Designing a minibinder against a Planctomycetota thioesterase domain

The target is a thioesterase domain-containing protein from Planctomycetota, possibly just one domain of a longer chain. The site spans several beta strands and a neighbouring loop.

Target sequence: MYHYQTTIRLHQTDAAGVVFFSHLFVIAHDAYESFLESRLPLNAVLSDGKYIIPIVRAQADYLLPLALSEKICVELSLDQIGESSFSLNYIVKNSNMESAARLKTTHAIRLKKNQEKVPVPDSVKNALEALH

Starting 64-residue minibinder: SPNEEAAKEWARAMAKEFKQQIKELEEKGKSGELDPEIAEALVKRKRRGRRNLLKMFGLEEELN

Predicted structure:
């Protein structure tokens, strides 16, 4: 399991100082990128132009409000590794360590050249297994 | 691992902040700045949060 810590900033909130629903996906994506950068040399795997890893499905449940200046923790865990895809679970903990949001994203592995689905590379599988 | 140790250090810092916030809420309840029943409810919520935080990072022995 991977923990990503951040603080809610003004540009993430609506006029009432509460994180708008769509920004939950930005928070989750930041946690995902933080994890991936910690485990993979992205330039060595993705920047050669062999693969892209688009998000093909995303869902969120917004359970409790997240306010400006709140210190939060995102718990990132592995849901499943498929043949040519994987899915991740996110739990966003508020400043009282209560579950404020739950998200899931599904990622496909595709060749950059022709967009064909290909098996999840061993380097990506090994990184994802660090999530337990 | 270095990443796990950094996360534990963050958790310890947050637990200290929770403890300070609990103290401030208790003082506000005693002074009447905050309704005593509301202060007690907020303290209870924050104490649970502190316990959950320390448990999440394997720091249960640091509860006081």

The binder lays two helices across the site, meeting the target's His3, Gln5, Lys71, Cys73, Glu75 and Lys93 on the strands, and Ser95 to Glu98 in the loop. Every structure and binding outcome here comes from computational prediction, not measurement. Mutations are always in the binder, and each variant is built on and compared with the reference, the best design so far.

The first variant has alanine in place of Leu53, a second-helix residue that rests against the target's Met97. It ranks lower and yields no reliable model of the complex. Shortening the side chain probably removes support that the methionine needs in this background.

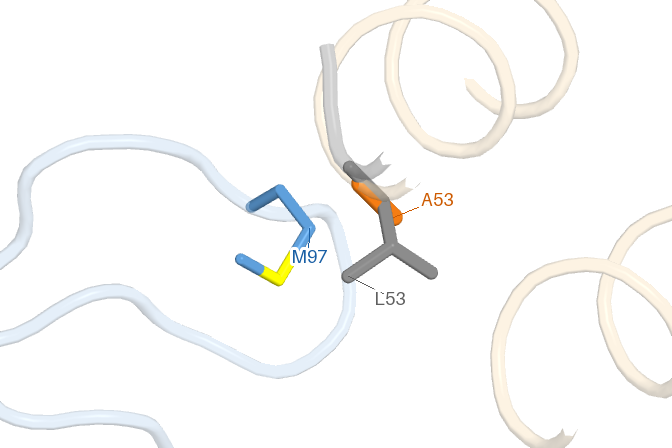
Alanine in place of Leu53 near target Met97, with the old side chain gray, the new one orange and target residues blue. These views use one predicted model apiece and draw its polar contacts as dashes; the discussion ignores those that don't recur across predictions.

Asparagine in place of the same Leu53 ranks about level with the reference, so leucine stays. Asn53 still reaches target Met97, suggesting that a polar group of similar size can serve. Binder Trp10 also meets Met97, while binder Lys46 loses its hydrogen bond to the backbone of target Ser95.

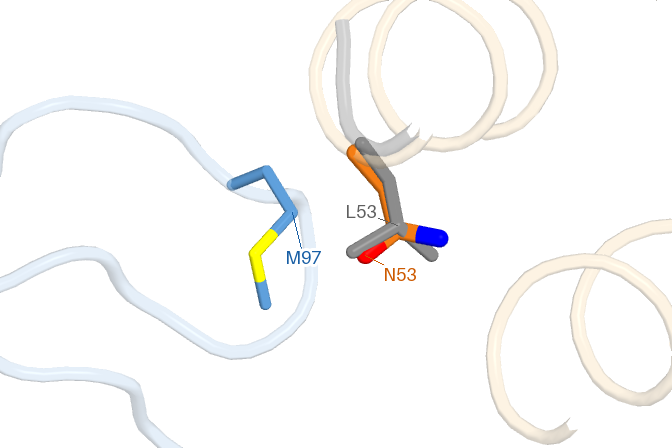
Asparagine in place of Leu53, beside target Met97.

On the first helix, serine takes the place of Ala7, which only grazes the target's Gln5. This is expected to enhance affinity, and the variant becomes the reference. The new hydroxyl can explain the gain, since Ser7 hydrogen-bonds to Gln5 while adding little bulk. Binder Asn3 also settles against target Tyr2.

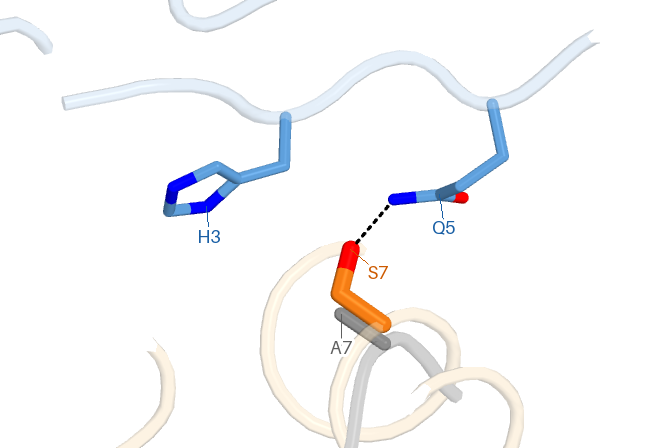
Serine in place of Ala7, with target His3 and Gln5.

Next come methionine in place of Arg45 and asparagine in place of Gly49, both on the second helix. The arginine lies against target Asn96 and forms a salt bridge with Glu98, while the glycine skims Asn96 and Met97. The variant ranks far lower, with no dependable binding mode. Either the lost charge or crowding of the loop could be responsible.

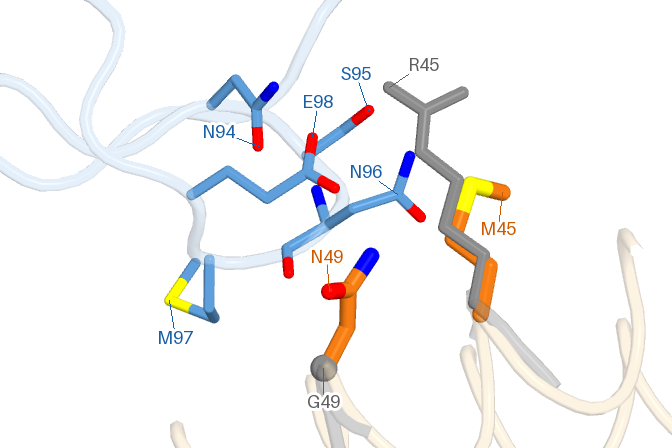
Methionine in place of Arg45 and asparagine in place of Gly49, overlaid on the reference pose by target Asn94 to Glu98.

Another variant combines tyrosine in place of Gly49 with arginine in place of Lys46, which hydrogen-bonds to target Asn96 and the Ser95 backbone. Affinity is expected to fall sharply, and the docking becomes uncertain. A ring may not fit where glycine sat, though arginine could also disturb the lysine's bonds.

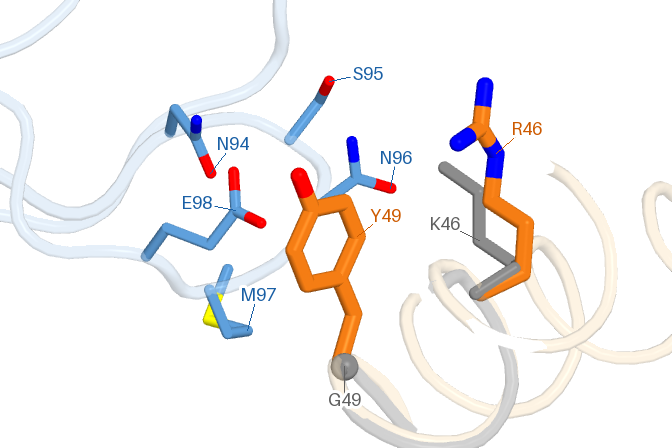
Tyrosine in place of Gly49 and arginine in place of Lys46, overlaid on the reference pose by target Asn94 to Glu98.

Serine in place of Gly49 is then paired with serine in place of Met56, which covers the target's His3, Glu75 and Lys93. This ranks far lower, without a trustworthy pose. Serine cannot span the surface that methionine does, and even a small side chain may crowd position 49, but the effects cannot be separated.

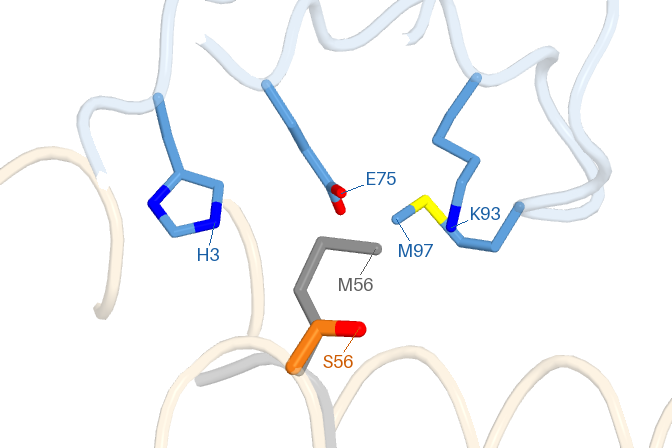
Serine in place of Met56, with target His3, Glu75, Lys93 and Met97.

The following variant has leucine in place of Met14, lysine in place of Glu37 and alanine in place of Leu53. Met14 touches target Lys71 from the first helix, Glu37 on the second has no steady partner, and Leu53 meets Met97. It ranks higher, and all three mutations carry forward. Leu14 contacts target Lys71 and Ser95, Lys37 remains unengaged, and Ala53 just brushes Met97. Binder Trp10 spreads onto target Lys71, Ile72 and Met97, although Lys46 gives up its hydrogen bonds and Arg45 its contact with Asn96. The tryptophan's wider reach may be why alanine is now tolerated, but no single mutation can take the credit.

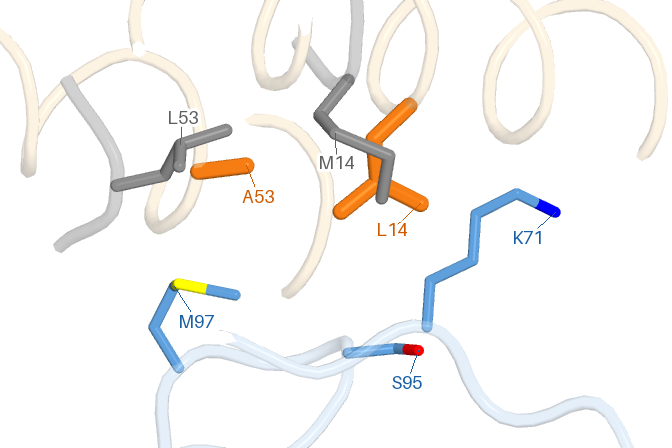
Leucine in place of Met14 and alanine in place of Leu53, with target Lys71, Ser95 and Met97.

Arginine in place of Asn52 comes with tyrosine in place of Glu62. The second-helix asparagine touches target Met97 and hydrogen-bonds to the Asn96 backbone, whereas the glutamate sits in a loop with no lasting target contact. Together they are expected to reduce affinity. Arg52 keeps Met97 but drops the hydrogen bond, a possible cost here, and Tyr62 finds no partner.

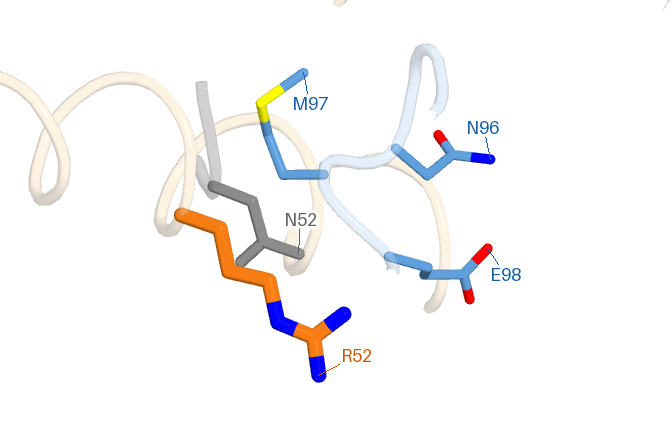
Arginine in place of Asn52, with target Asn96, Met97 and Glu98.

With histidine in place of Met56, which now rests on target Glu75, Lys93 and Met97, the design ranks lower. His56 hydrogen-bonds to Glu75 and retains Met97 but leaves Lys93. A flexible, nonpolar chain seems to suit this surface better than a rigid polar ring, despite the added bond.

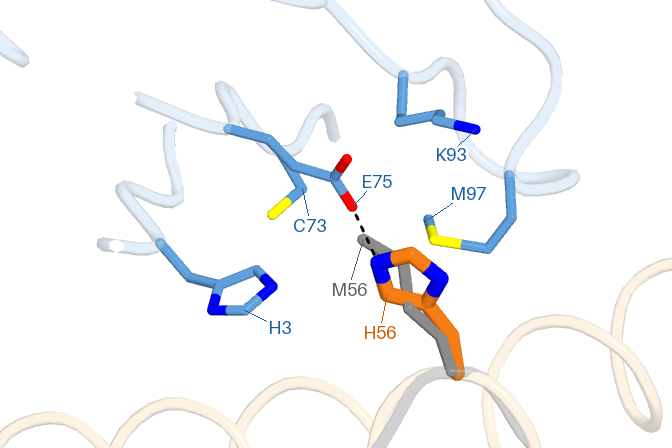
Histidine in place of Met56, with target His3, Cys73, Glu75, Lys93 and Met97.

Threonine in place of Ser7, methionine in place of Trp10 and isoleucine in place of Ala53 are introduced together. The serine bonds to target Gln5, the tryptophan covers Gln5, Lys71, Ile72, Cys73 and Met97, and the alanine is at the edge of Met97. The result ranks far lower and cannot be placed reliably. Losing the broad indole ring is the obvious suspect, though both beta-branched replacements could strain their helices.

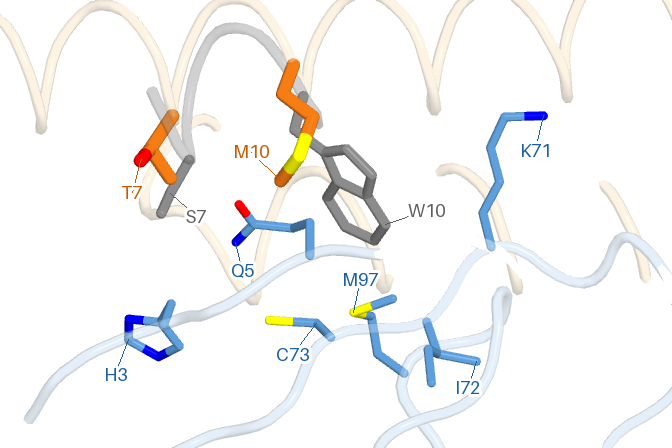
Methionine in place of Trp10 and threonine in place of Ser7, overlaid on the reference pose by target Gln5, Lys71, Ile72, Cys73 and Met97.

Farther along the first helix, a variant has leucine in place of Phe18, which leans on target Ser95, and aspartate in place of Gln21, which has no steady partner. The pair is expected to enhance affinity and enters the reference. Leu18 only skims target Ser95 and Asn96, and Asp21 stays unengaged. Elsewhere, binder Leu14 reaches Met97, Arg45 lies closer against Glu98, and Lys46 bonds to Asn96 again, while Asn52 loses its backbone bond. Perhaps the smaller residue at 18 lets its neighbours settle around the loop.

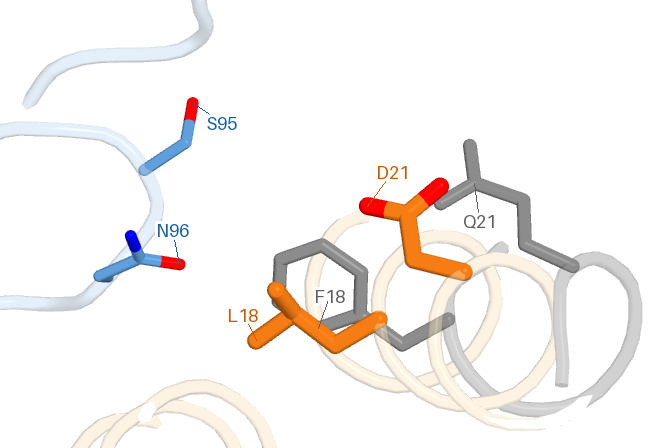
Leucine in place of Phe18 and aspartate in place of Gln21, with target Ser95 and Asn96.

Now arginine stands in place of Ala6, a first-helix residue just within reach of target Gln5, and lysine in place of Asn52, which touches Met97. This variant ranks higher and becomes the reference. Arg6 hydrogen-bonds to target Tyr2, Lys52 keeps Met97, and binder Lys46 loses its bond to Asn96. The arginine's reach plausibly helps, although it is not tested alone.

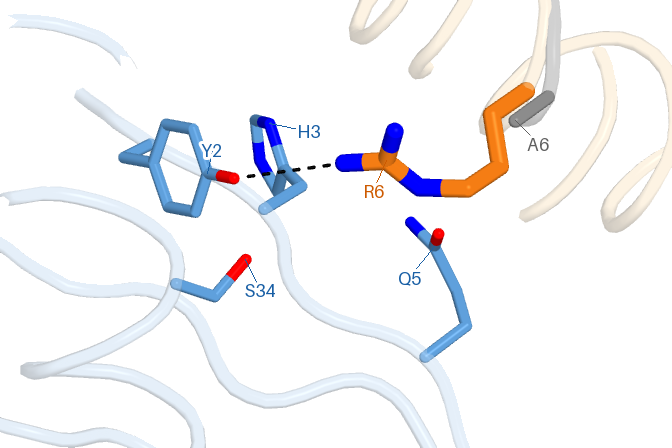
Arginine in place of Ala6, with target Tyr2, His3, Gln5 and Ser34.

Valine in place of Arg45, the neighbour of target Asn96 and salt-bridge partner of Glu98, accompanies lysine in place of Phe57, which rests against target His3 from the second helix. The pair is expected to reduce affinity greatly, and no convincing complex emerges. Losing the salt bridge, the aromatic contact or both could explain it.

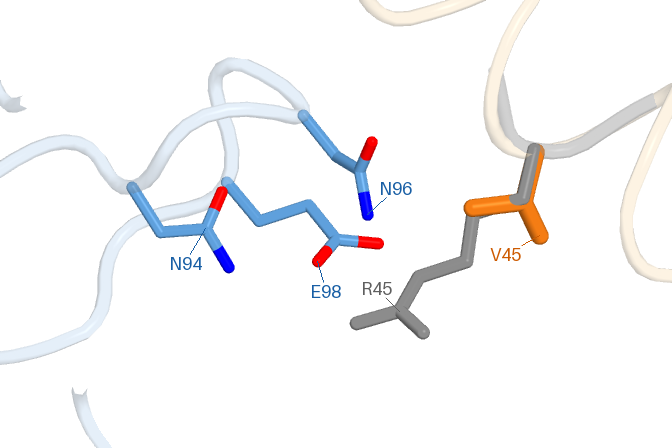
Valine in place of Arg45, overlaid on the reference pose by target Asn94, Asn96 and Glu98.

Isoleucine in place of Leu14, which nestles among target Lys71, Ser95 and Met97, is combined with glutamine in place of Lys46, now only grazing Asn96. The design ranks far lower, its placement unresolved. Isoleucine branches nearer the backbone and may fit poorly, but the lysine's charge also disappears.

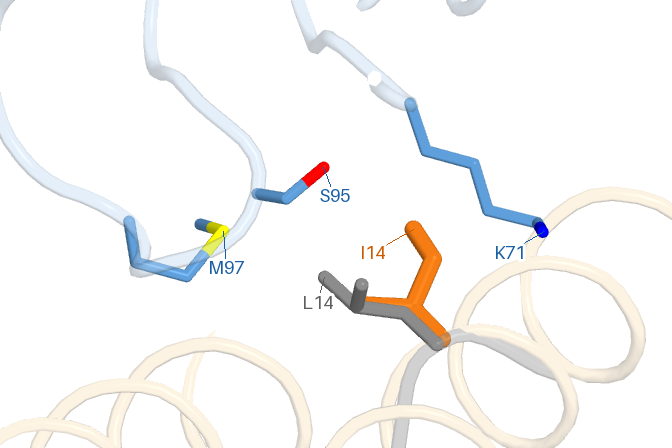
Isoleucine in place of Leu14, overlaid on the reference pose by target Lys71, Ser95 and Met97.

Another combination has phenylalanine in place of Leu14, glutamine in place of Arg45 and serine in place of Phe57, altering the contacts with target Lys71, Ser95 and Met97, with Asn96 and Glu98, and with His3, respectively. Predicted affinity drops steeply, and the pose is unreliable. The ring may crowd position 14, while glutamine lacks the charge and serine the surface of the residues they replace.

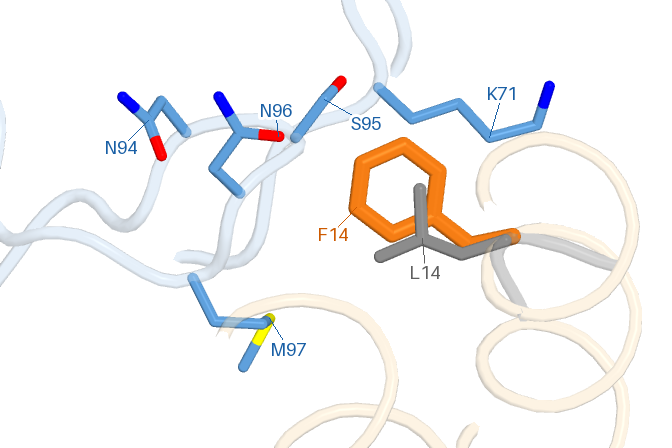
Phenylalanine in place of Leu14, overlaid on the reference pose by target Lys71 and Asn94 to Met97.

Leucine in place of Lys46 alone changes a residue in only marginal contact with target Asn96. It ranks far lower, with no credible docking. The contacts do not explain so large an effect, though a nonpolar group may sit badly beside this polar loop.

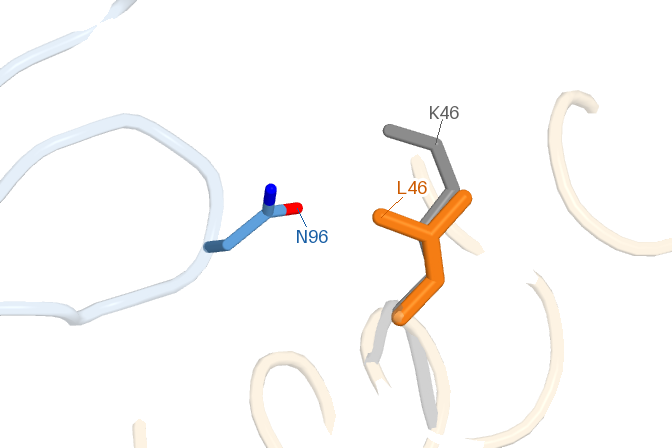
Leucine in place of Lys46, overlaid on the reference pose by target Asn96.

The best design is therefore the variant that introduced Arg6 and Lys52, and it also carries Ser7, Leu14, Leu18, Asp21, Lys37 and Ala53. It ranks far higher than the start, with a confidently predicted interface.

Final sequence: SPNEERSKEWARALAKELKQDIKELEEKGKSGELDPKIAEALVKRKRRGRRKALKMFGLEEELN

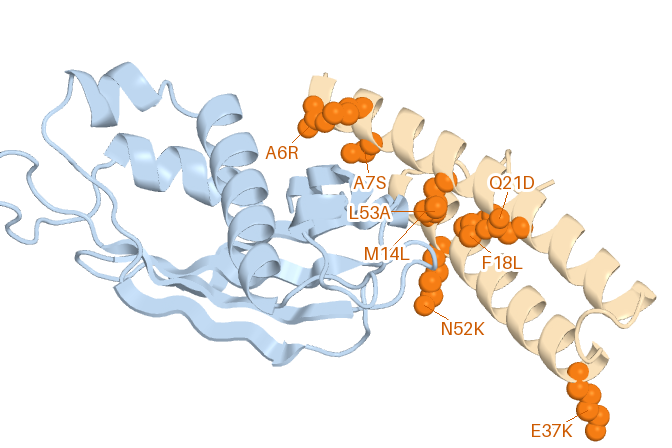
The final complex, with the target pale blue, the binder pale orange and side chains that differ from the start as orange spheres.

Against this target, the predictions favor a binder that gathers nonpolar surface around the target's Met97 and the adjacent strands: a broad tryptophan at binder position 10, leucine at 14 and a flexible methionine at 56, with phenylalanine at 57 against target His3. Around these, they favor polar partners: binder Ser7 for target Gln5, Arg6 for Tyr2, Glu17 for Lys71 and Arg45 for Glu98. Lysine is worth keeping at 46, while the size that suits 53 depends on its neighbours. They disfavor leucine at 46 and histidine at 56. Enlarging Gly49, removing the charge at 45, replacing the rings at 10 and 57, and putting isoleucine or phenylalanine at 14 also look best avoided, though those mutations appear only in combinations.